A tryptophan on a strand of the target, a Roadblock/LC7 domain-containing protein from Comamonadaceae, was the landmark of this site. Near it lay a methionine, a loop carrying aspartate and threonine, and helical glutamates. The binder was a nanobody, numbered here sequentially along its chain. Every structure and every effect on binding described below was computed, not measured.

Target: MTTVEAFIYQLAAFPGVEGCALVDADTGMAWHHAGSMPDMEQIGEASIEFWRVHKRLSSHFRDFGNFNSSAHSFANRVIALFPCSREPALVLVCVATKGNIDWVRWGEKLAGLKHALALPRDQHLAGG

Starting nanobody: QVQLQESGGGLVQPGGSLRLSCAASGFTSSIRLMGWFRQAPGKEREFVAASLPSTGLTNYADSVKGRFTISTDNAKNTVYLQMNSLNSGDTAVYYCAALSTFRGKSREPEDYDYWGQGTQVTVSS

Backbone model:
Amino acid sequence: MTTVEAFIYQLAAFPGVEGCALVDADTGMAWHHAGSMPDMEQIGEASIEFWRVHKRLSSHFRDFGNFNSSAHSFANRVIALFPCSREPALVLVCVATKGNIDWVRWGEKLAGLKHALALPRDQHLAGG
Amino acid sequence: QVQLQESGGGLVQPGGSLRLSCAASGFTSSIRLMGWFRQAPGKEREFVAASLPSTGLTNYADSVKGRFTISTDNAKNTVYLQMNSLNSGDTAVYYCAALSTFRGKSREPEDYDYWGQGTQVTVSS
């Protein structure tokens, strides 16, 4: 289990969180997912469209500062999106209940994930 | 332009293993993603696996997770598909594919710009 994968499992294990997926916005494919939600991979991949809308419209909001997150509220659940890295373009998708969730501790874990993703990687394939 | 050539297909018994190779040539520096698709007779071409060259991150179809491994040899511009624990449902023509521009739907064959001619994999029942 990689360090990045371990963070996804930990983020998904918080009480009230039903699943997490780390989705590549360029390919539309989830690289990791975890949690009790049986279709978390498919939900995460579908949810990346919300991120693409923000990216497509971002010129209207350039004076607002950097985009931090979005939340999409349903009757019983929230889908929240958090950009985690730019290259690769990774977004963490979180599905959670509307109950009491320790978002402060969850956010600290998310910051750990972002830090792990920023660590250097070798580039060995000749295609760009 | 990019040209893709698959090799390594063949006949194998259930439970057996096979390794496919795909060599890329031409303007390979333009490639952003390489992957494998397969097509059984009478069925649509379906996603098998992909590898993102810049990071080494990989993704697999649910039907092959744990049995198939995609890998790359950057020096040879080659991607491999190691197929273990093969069963009759894996019988298909396997295609190597590559794209140079992301369209955001890389599980779909329509996202890919370049295709090999395919290599037949047959798992005898």
């Amino acid at each position: 289990m990689t360090t990045v994968e371990a963070f996804i499992y930990q983020l998904a294990a918080f009480p009230g969180v039903e699943g997490c997926a780390l989705v590549d916005a360029d390919t539309g494919m989830a690289w990791h997912h975890a949690g009790s939600m049986p279709d978390m991979e498919q939900i995460g991949e579908a949810s990346i469209e919300f991120w693409r809308v923000h990216k497509r419209l971002s010129s209207h909001f350039r004076d607002f500062g950097n985009f931090n997150s979005s939340a999409h509220s349903f009757a019983n659940r929230v889908i929240a999106l958090f950009p985690c890295s730019r290259e690769p373009a990774l977004v963490l998708v979180c599905v959670a209940t509307k109950g009491n969730i320790d978002w402060v501790r969850w956010g600290e874990k998310l910051a750990g994930l972002k830090h792990a993703l920023a660590l250097p990687r070798d580039q060995h394939l000749a295609g760009g | 332009q990019v040209q893709l050539q698959e090799s390594g297909g063949g006949l194998v018994q259930p439970g057996g293993s096979l390794r496919l190779s795909c060599a890329a040539s031409g303007f390979t520096s333009s490639i952003r993603l390489m992957g494998w698709f397969r097509q059984a007779p009478g069925k649509e071409r379906e996603f098998v696996a992909a590898s993102l060259p810049s990071t080494g991150l990989t993704n697999y179809a649910d039907s092959v997770k744990g049995r198939f491994t995609i890998s790359t040899d950057n020096a040879k511009n080659t991607v491999y598909l190691q197929m273990n624990s093969l069963n009759s449902g894996d019988t298909a023509v396997y295609y190597c594919a590559a794209l140079s521009t992301f369209r955001g739907k890389s599980r779909e064959p329509e996202d890919y710009d370049y295709w090999g001619q395919g290599t037949q994999v047959t798992v005898s029942s």

In the starting model, CDR2 lay against the target's M29, W31 and P88, while CDR3 hydrogen-bonded to its D26–T27 backbone and formed salt bridges with its glutamates. Each candidate was made from, and compared with, the best design so far, the incumbent.

The first candidate, R32Y, replaced a CDR1 arginine that had no consistent contact with the target. The modelled interface deteriorated sharply, and the nanobody could no longer be placed reliably. Lost contacts could not explain this.

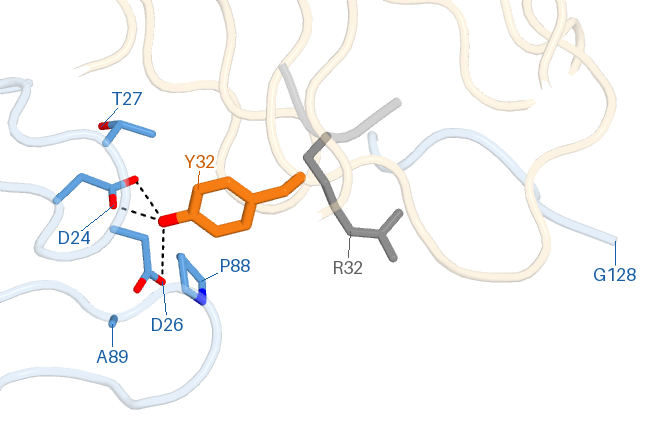
R32Y near the target's D24, D26, T27 and P88, with the old side chain gray, the new one orange and target residues blue. In every panel, a dashed line is a polar contact in that particular model; the text goes by what most predictions agree on, which may be fewer bonds.

R32L put an aliphatic side chain in place of the same arginine. It was predicted to be very damaging, again leaving no dependable binding mode. With both hydrophobic replacements faring badly, the arginine may have supported the nanobody's own loops.

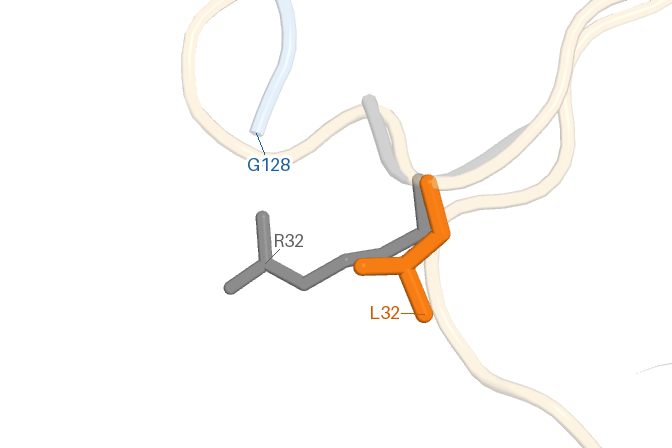
R32L with the target's G128.

N59H/G104W changed an asparagine in CDR2 that lay against the target's M29 and W31 and hydrogen-bonded to the A30 backbone, and a CDR3 glycine whose backbone bonded to the target's D26 and R52. The pair was computed to be strongly unfavorable, with no settled complex. Tryptophan may have crowded a close backbone approach, though the histidine could also have been responsible.

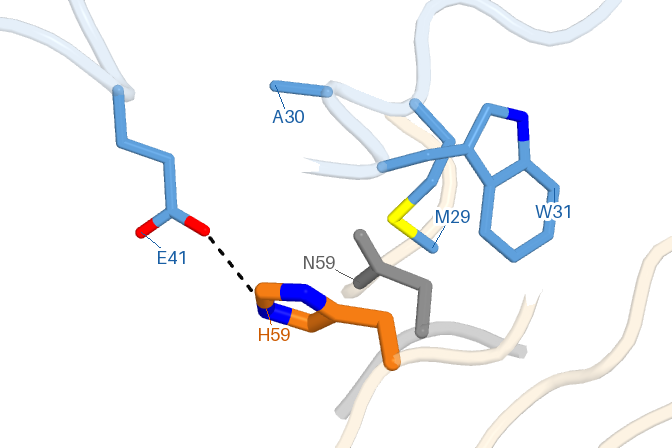
N59H beside the target's M29, A30 and W31.

L52I swapped a CDR2 leucine that only grazed the target's D24, W31 and P88 for its isomer. Small as the edit was, it was predicted to be very harmful, and the docking became uncertain. Branching next to the backbone might have disturbed CDR2; such faint contacts offered no explanation.

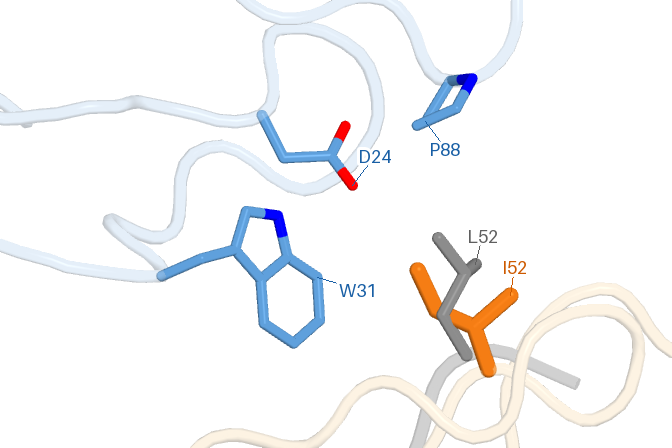
L52I with the target's D24, W31 and P88.

N59Y/F102L again replaced the asparagine over the target's M29 and W31, together with a CDR3 phenylalanine resting on its D26 and T27. The modelled interface improved, and this became the incumbent. The nanobody shifted: Y59 lay across the target's D24, T27, M29 and W31 and hydrogen-bonded to D24, while L102 only brushed the target loop and L57 reached the target's P88. A ring that covered nonpolar surface and offered a hydroxyl to a carboxylate was a plausible source of the gain, but neither edit was tested alone.

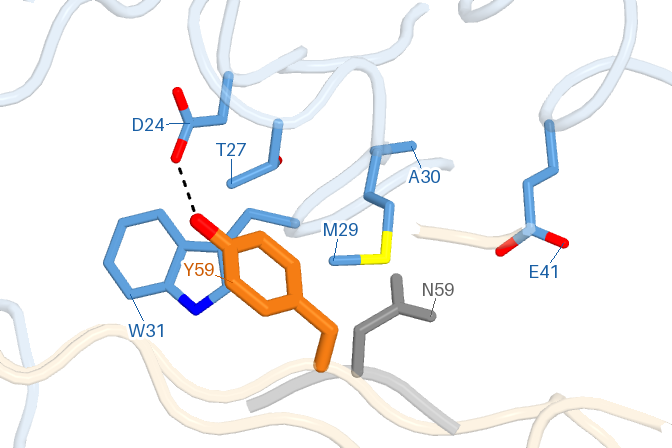
N59Y among the target's D24, T27, M29 and W31.

S106M replaced a CDR3 serine that touched the target's T27 and M29 and bonded to the T27 backbone through both its own backbone and its side chain. The edit was computed to be highly unfavorable, and no trustworthy arrangement emerged. Methionine lacks the hydroxyl and was probably too long for so close a fit.

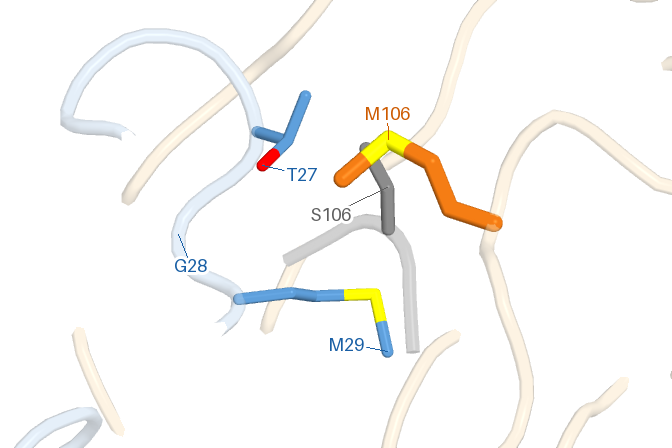
S106M beside the target's T27, G28 and M29.

In T55V, a CDR2 threonine leaning on the target's P88 had its hydroxyl exchanged for a methyl. The modelled interface deteriorated badly, leaving the nanobody's position in doubt. Valine should suit a proline neighbor, so the hydroxyl perhaps mattered to the shape or hydration of CDR2.

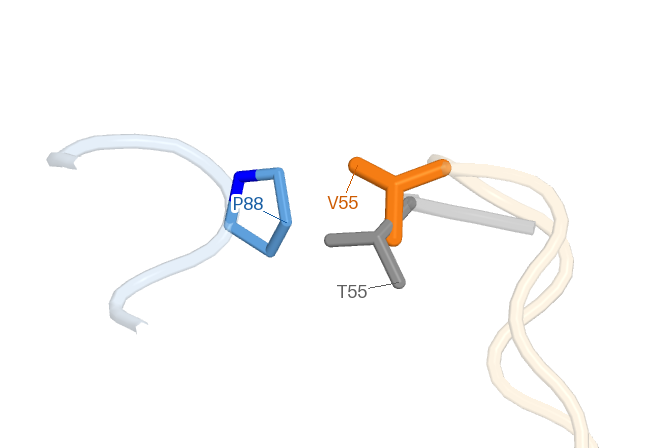
T55V next to the target's P88.

L52W/L57I altered two CDR2 leucines, the first now skimming the target's D24 and T27, the second nestled against its W31, P88, L90 and L125. Together they were predicted to be severely damaging, and gave no credible complex. Either a bulky indole beside the acidic loop or altered branching on the hydrophobic patch could have been the cause.

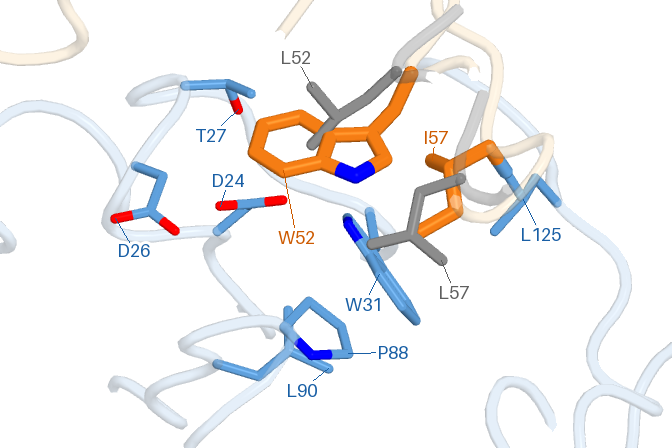
L52W/L57I with the target's D24, T27, W31, P88 and L90.

Y59I/L102H replaced the tyrosine that bonded to the target's D24 and covered M29 and W31, along with the leucine at the fringe of its D26 and T27. This was computed to be very unfavorable, with no well-defined placement. Isoleucine has neither tyrosine's reach nor its hydroxyl, though the histidine's share was unknown.

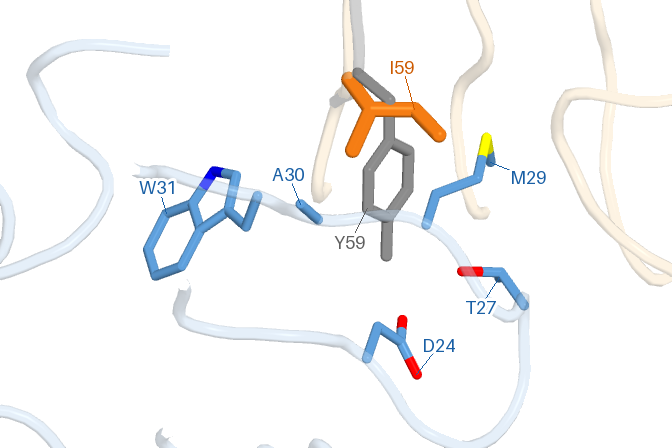
Y59I with the target's D24, M29 and W31.

Y59R/L102A changed those same two residues. The modelled interface deteriorated greatly, and the nanobody settled in a shifted position. Its R59 lay on the target's M29 and W31, bonded to the A30 backbone and formed a salt bridge with E41, while A102 made only glancing contact. The nanobody's L33 and A50 gained packing, but its L57 left the target's P88 and its G104 lost the backbone bond to D26. The new contacts apparently did not repay those given up.

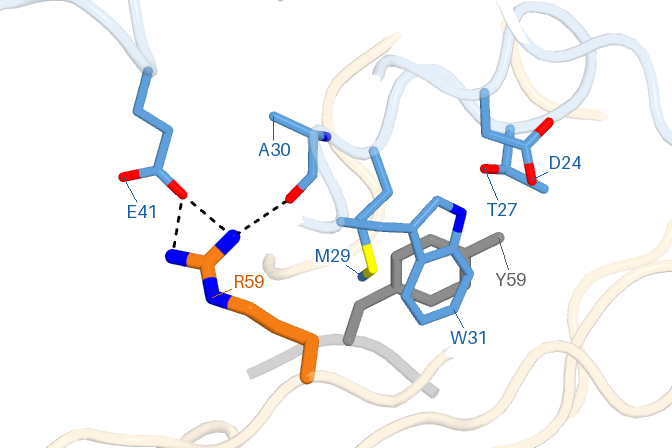
Y59R with the target's M29, A30, W31 and E41.

A50K lengthened a CDR2 alanine that just reached the target's M29. The edit was predicted to be highly harmful, and the partners found no convincing fit. There was probably little room for a long, charged side chain against that methionine.

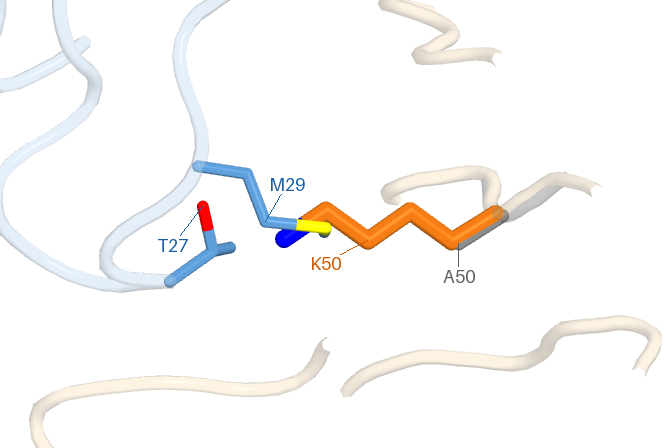
A50K with the target's T27 and M29.

L102V/R107Q shortened the lightly engaged CDR3 leucine and replaced an arginine that lay on the target's M29 and formed salt bridges with its E41 and E45. The pair was computed to be strongly unfavorable and could not be docked with any certainty. Neutral glutamine cannot form those salt bridges, a likely reason, although the valine was not tested separately.

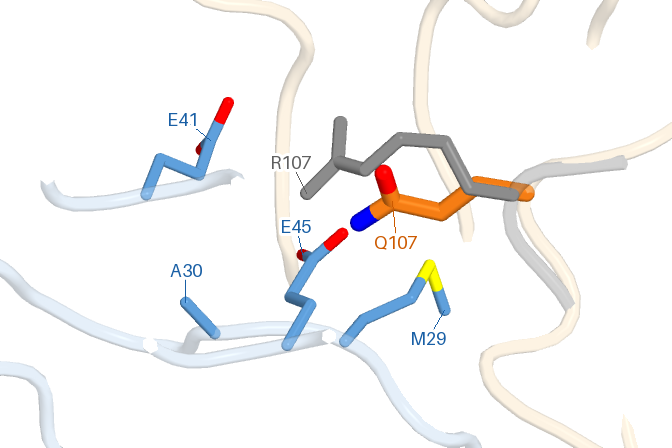
R107Q with the target's M29, E41 and E45.

L57P/Y59I replaced both the leucine on the target's hydrophobic patch and the tyrosine spanning its D24 to W31. A steep deterioration of the modelled interface followed, with no reliable binding mode. Proline may have distorted the CDR2 backbone, and the tyrosine's ring was gone as well.

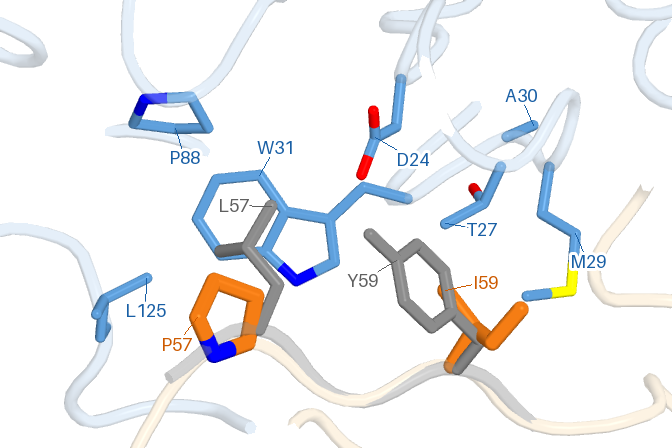
L57P/Y59I with the target's D24, M29, W31 and P88.

L57M exchanged that leucine, in contact with the target's W31, P88, L90 and L125, for an unbranched side chain. It was predicted to be advantageous and became the incumbent. M57 itself kept only the W31 contact, but the nanobody's T55 now touched that tryptophan and its Y59 hydrogen-bonded to it. Y59 let go of the target's D24, and the nanobody's L33 left T27. Flexible methionine may have let CDR2 settle around the indole, though the contacts alone did not clearly explain the gain.

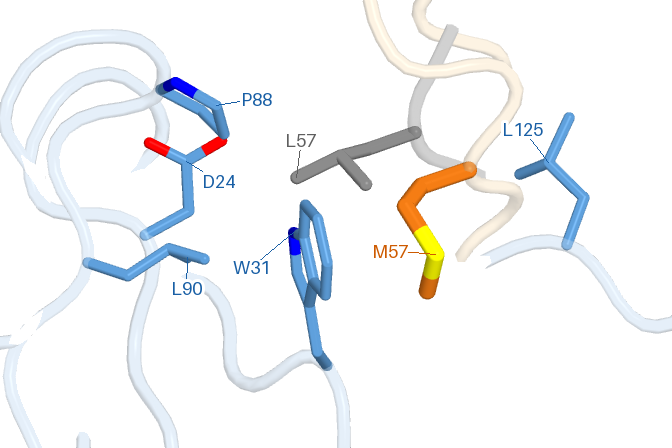
L57M with the target's W31, P88, L90 and L125.

T58L/G104T changed a CDR2 threonine with no persistent target contact and the glycine whose backbone bonded to the target's D26 and R52. The combination was predicted to be very damaging. L58 remained uninvolved, while T104 touched the target's I48 and R52 and hydrogen-bonded to E49, in place of the glycine's backbone bonds. Any side chain here may disrupt that pairing, which would also fit the earlier tryptophan, but neither replacement was tried alone.

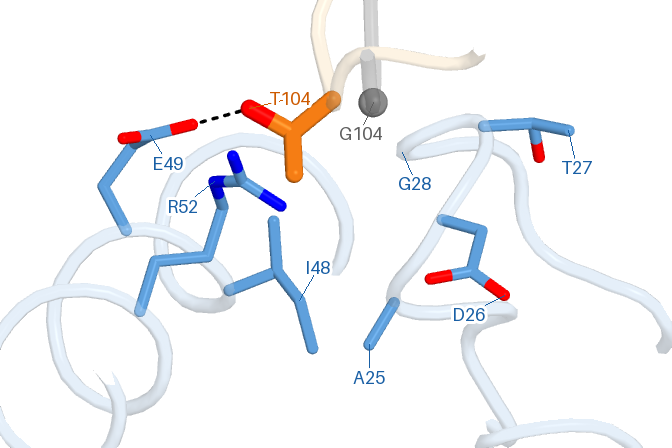
G104T with the target's D26, I48, E49 and R52.

L52R placed arginine at the CDR2 position where leucine had been skimming the target's D24 and T27. The edit was predicted to be helpful and was kept. The nanobody's new R52 lay along the target's D24, D26 and T27 and formed salt bridges with both aspartates. Its M57 reached the target's P88 and L90 and its L33 returned to T27, while its T55 contact and Y59 hydrogen bond with W31 were lost. A long, flexible cation probably complemented the acidic loop as leucine, isoleucine and tryptophan could not.

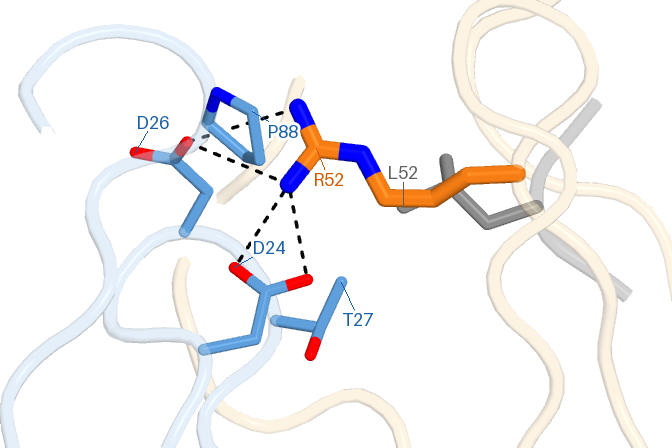
L52R with the target's D24, D26 and T27.

The best design overall thus carried L52R/L57M/N59Y/F102L. Its modelled interface was far better than the starting one and was predicted with confidence, with Y59 once more hydrogen-bonded to the target's D24.

Final nanobody: QVQLQESGGGLVQPGGSLRLSCAASGFTSSIRLMGWFRQAPGKEREFVAASRPSTGMTYYADSVKGRFTISTDNAKNTVYLQMNSLNSGDTAVYYCAALSTLRGKSREPEDYDYWGQGTQVTVSS

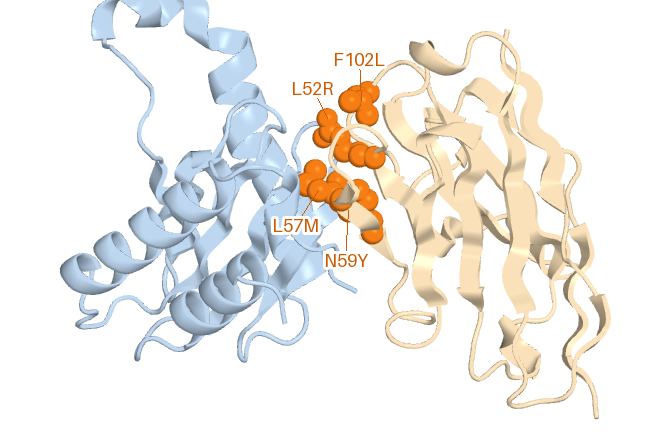
The whole final complex, with the target pale blue, the nanobody pale orange and side chains that differ from the start as orange spheres.

For this target, the predictions favored positive charge at both acidic patches: binder R52 against D24 and D26, and binder R107 against E41 and E45, helped by framework K65. Over the target's M29, W31, P88 and L90 they favored tyrosine at binder position 59 and a flexible hydrophobic residue at 57. At the target's D26–T27 backbone they favored small CDR3 residues, G104 and S106, that let the main chains pair. Leucine at 102 accompanied a gain, but its own contribution remained unresolved.

The predictions argued against added bulk at binder positions 50 and 106, and probably 104, against isoleucine at 52, and, less certainly, against losing the ring at 59 or the charge at 107. They also favored keeping the binder's R32 and T55, whose replacements were computed to be far more costly than their contacts suggested.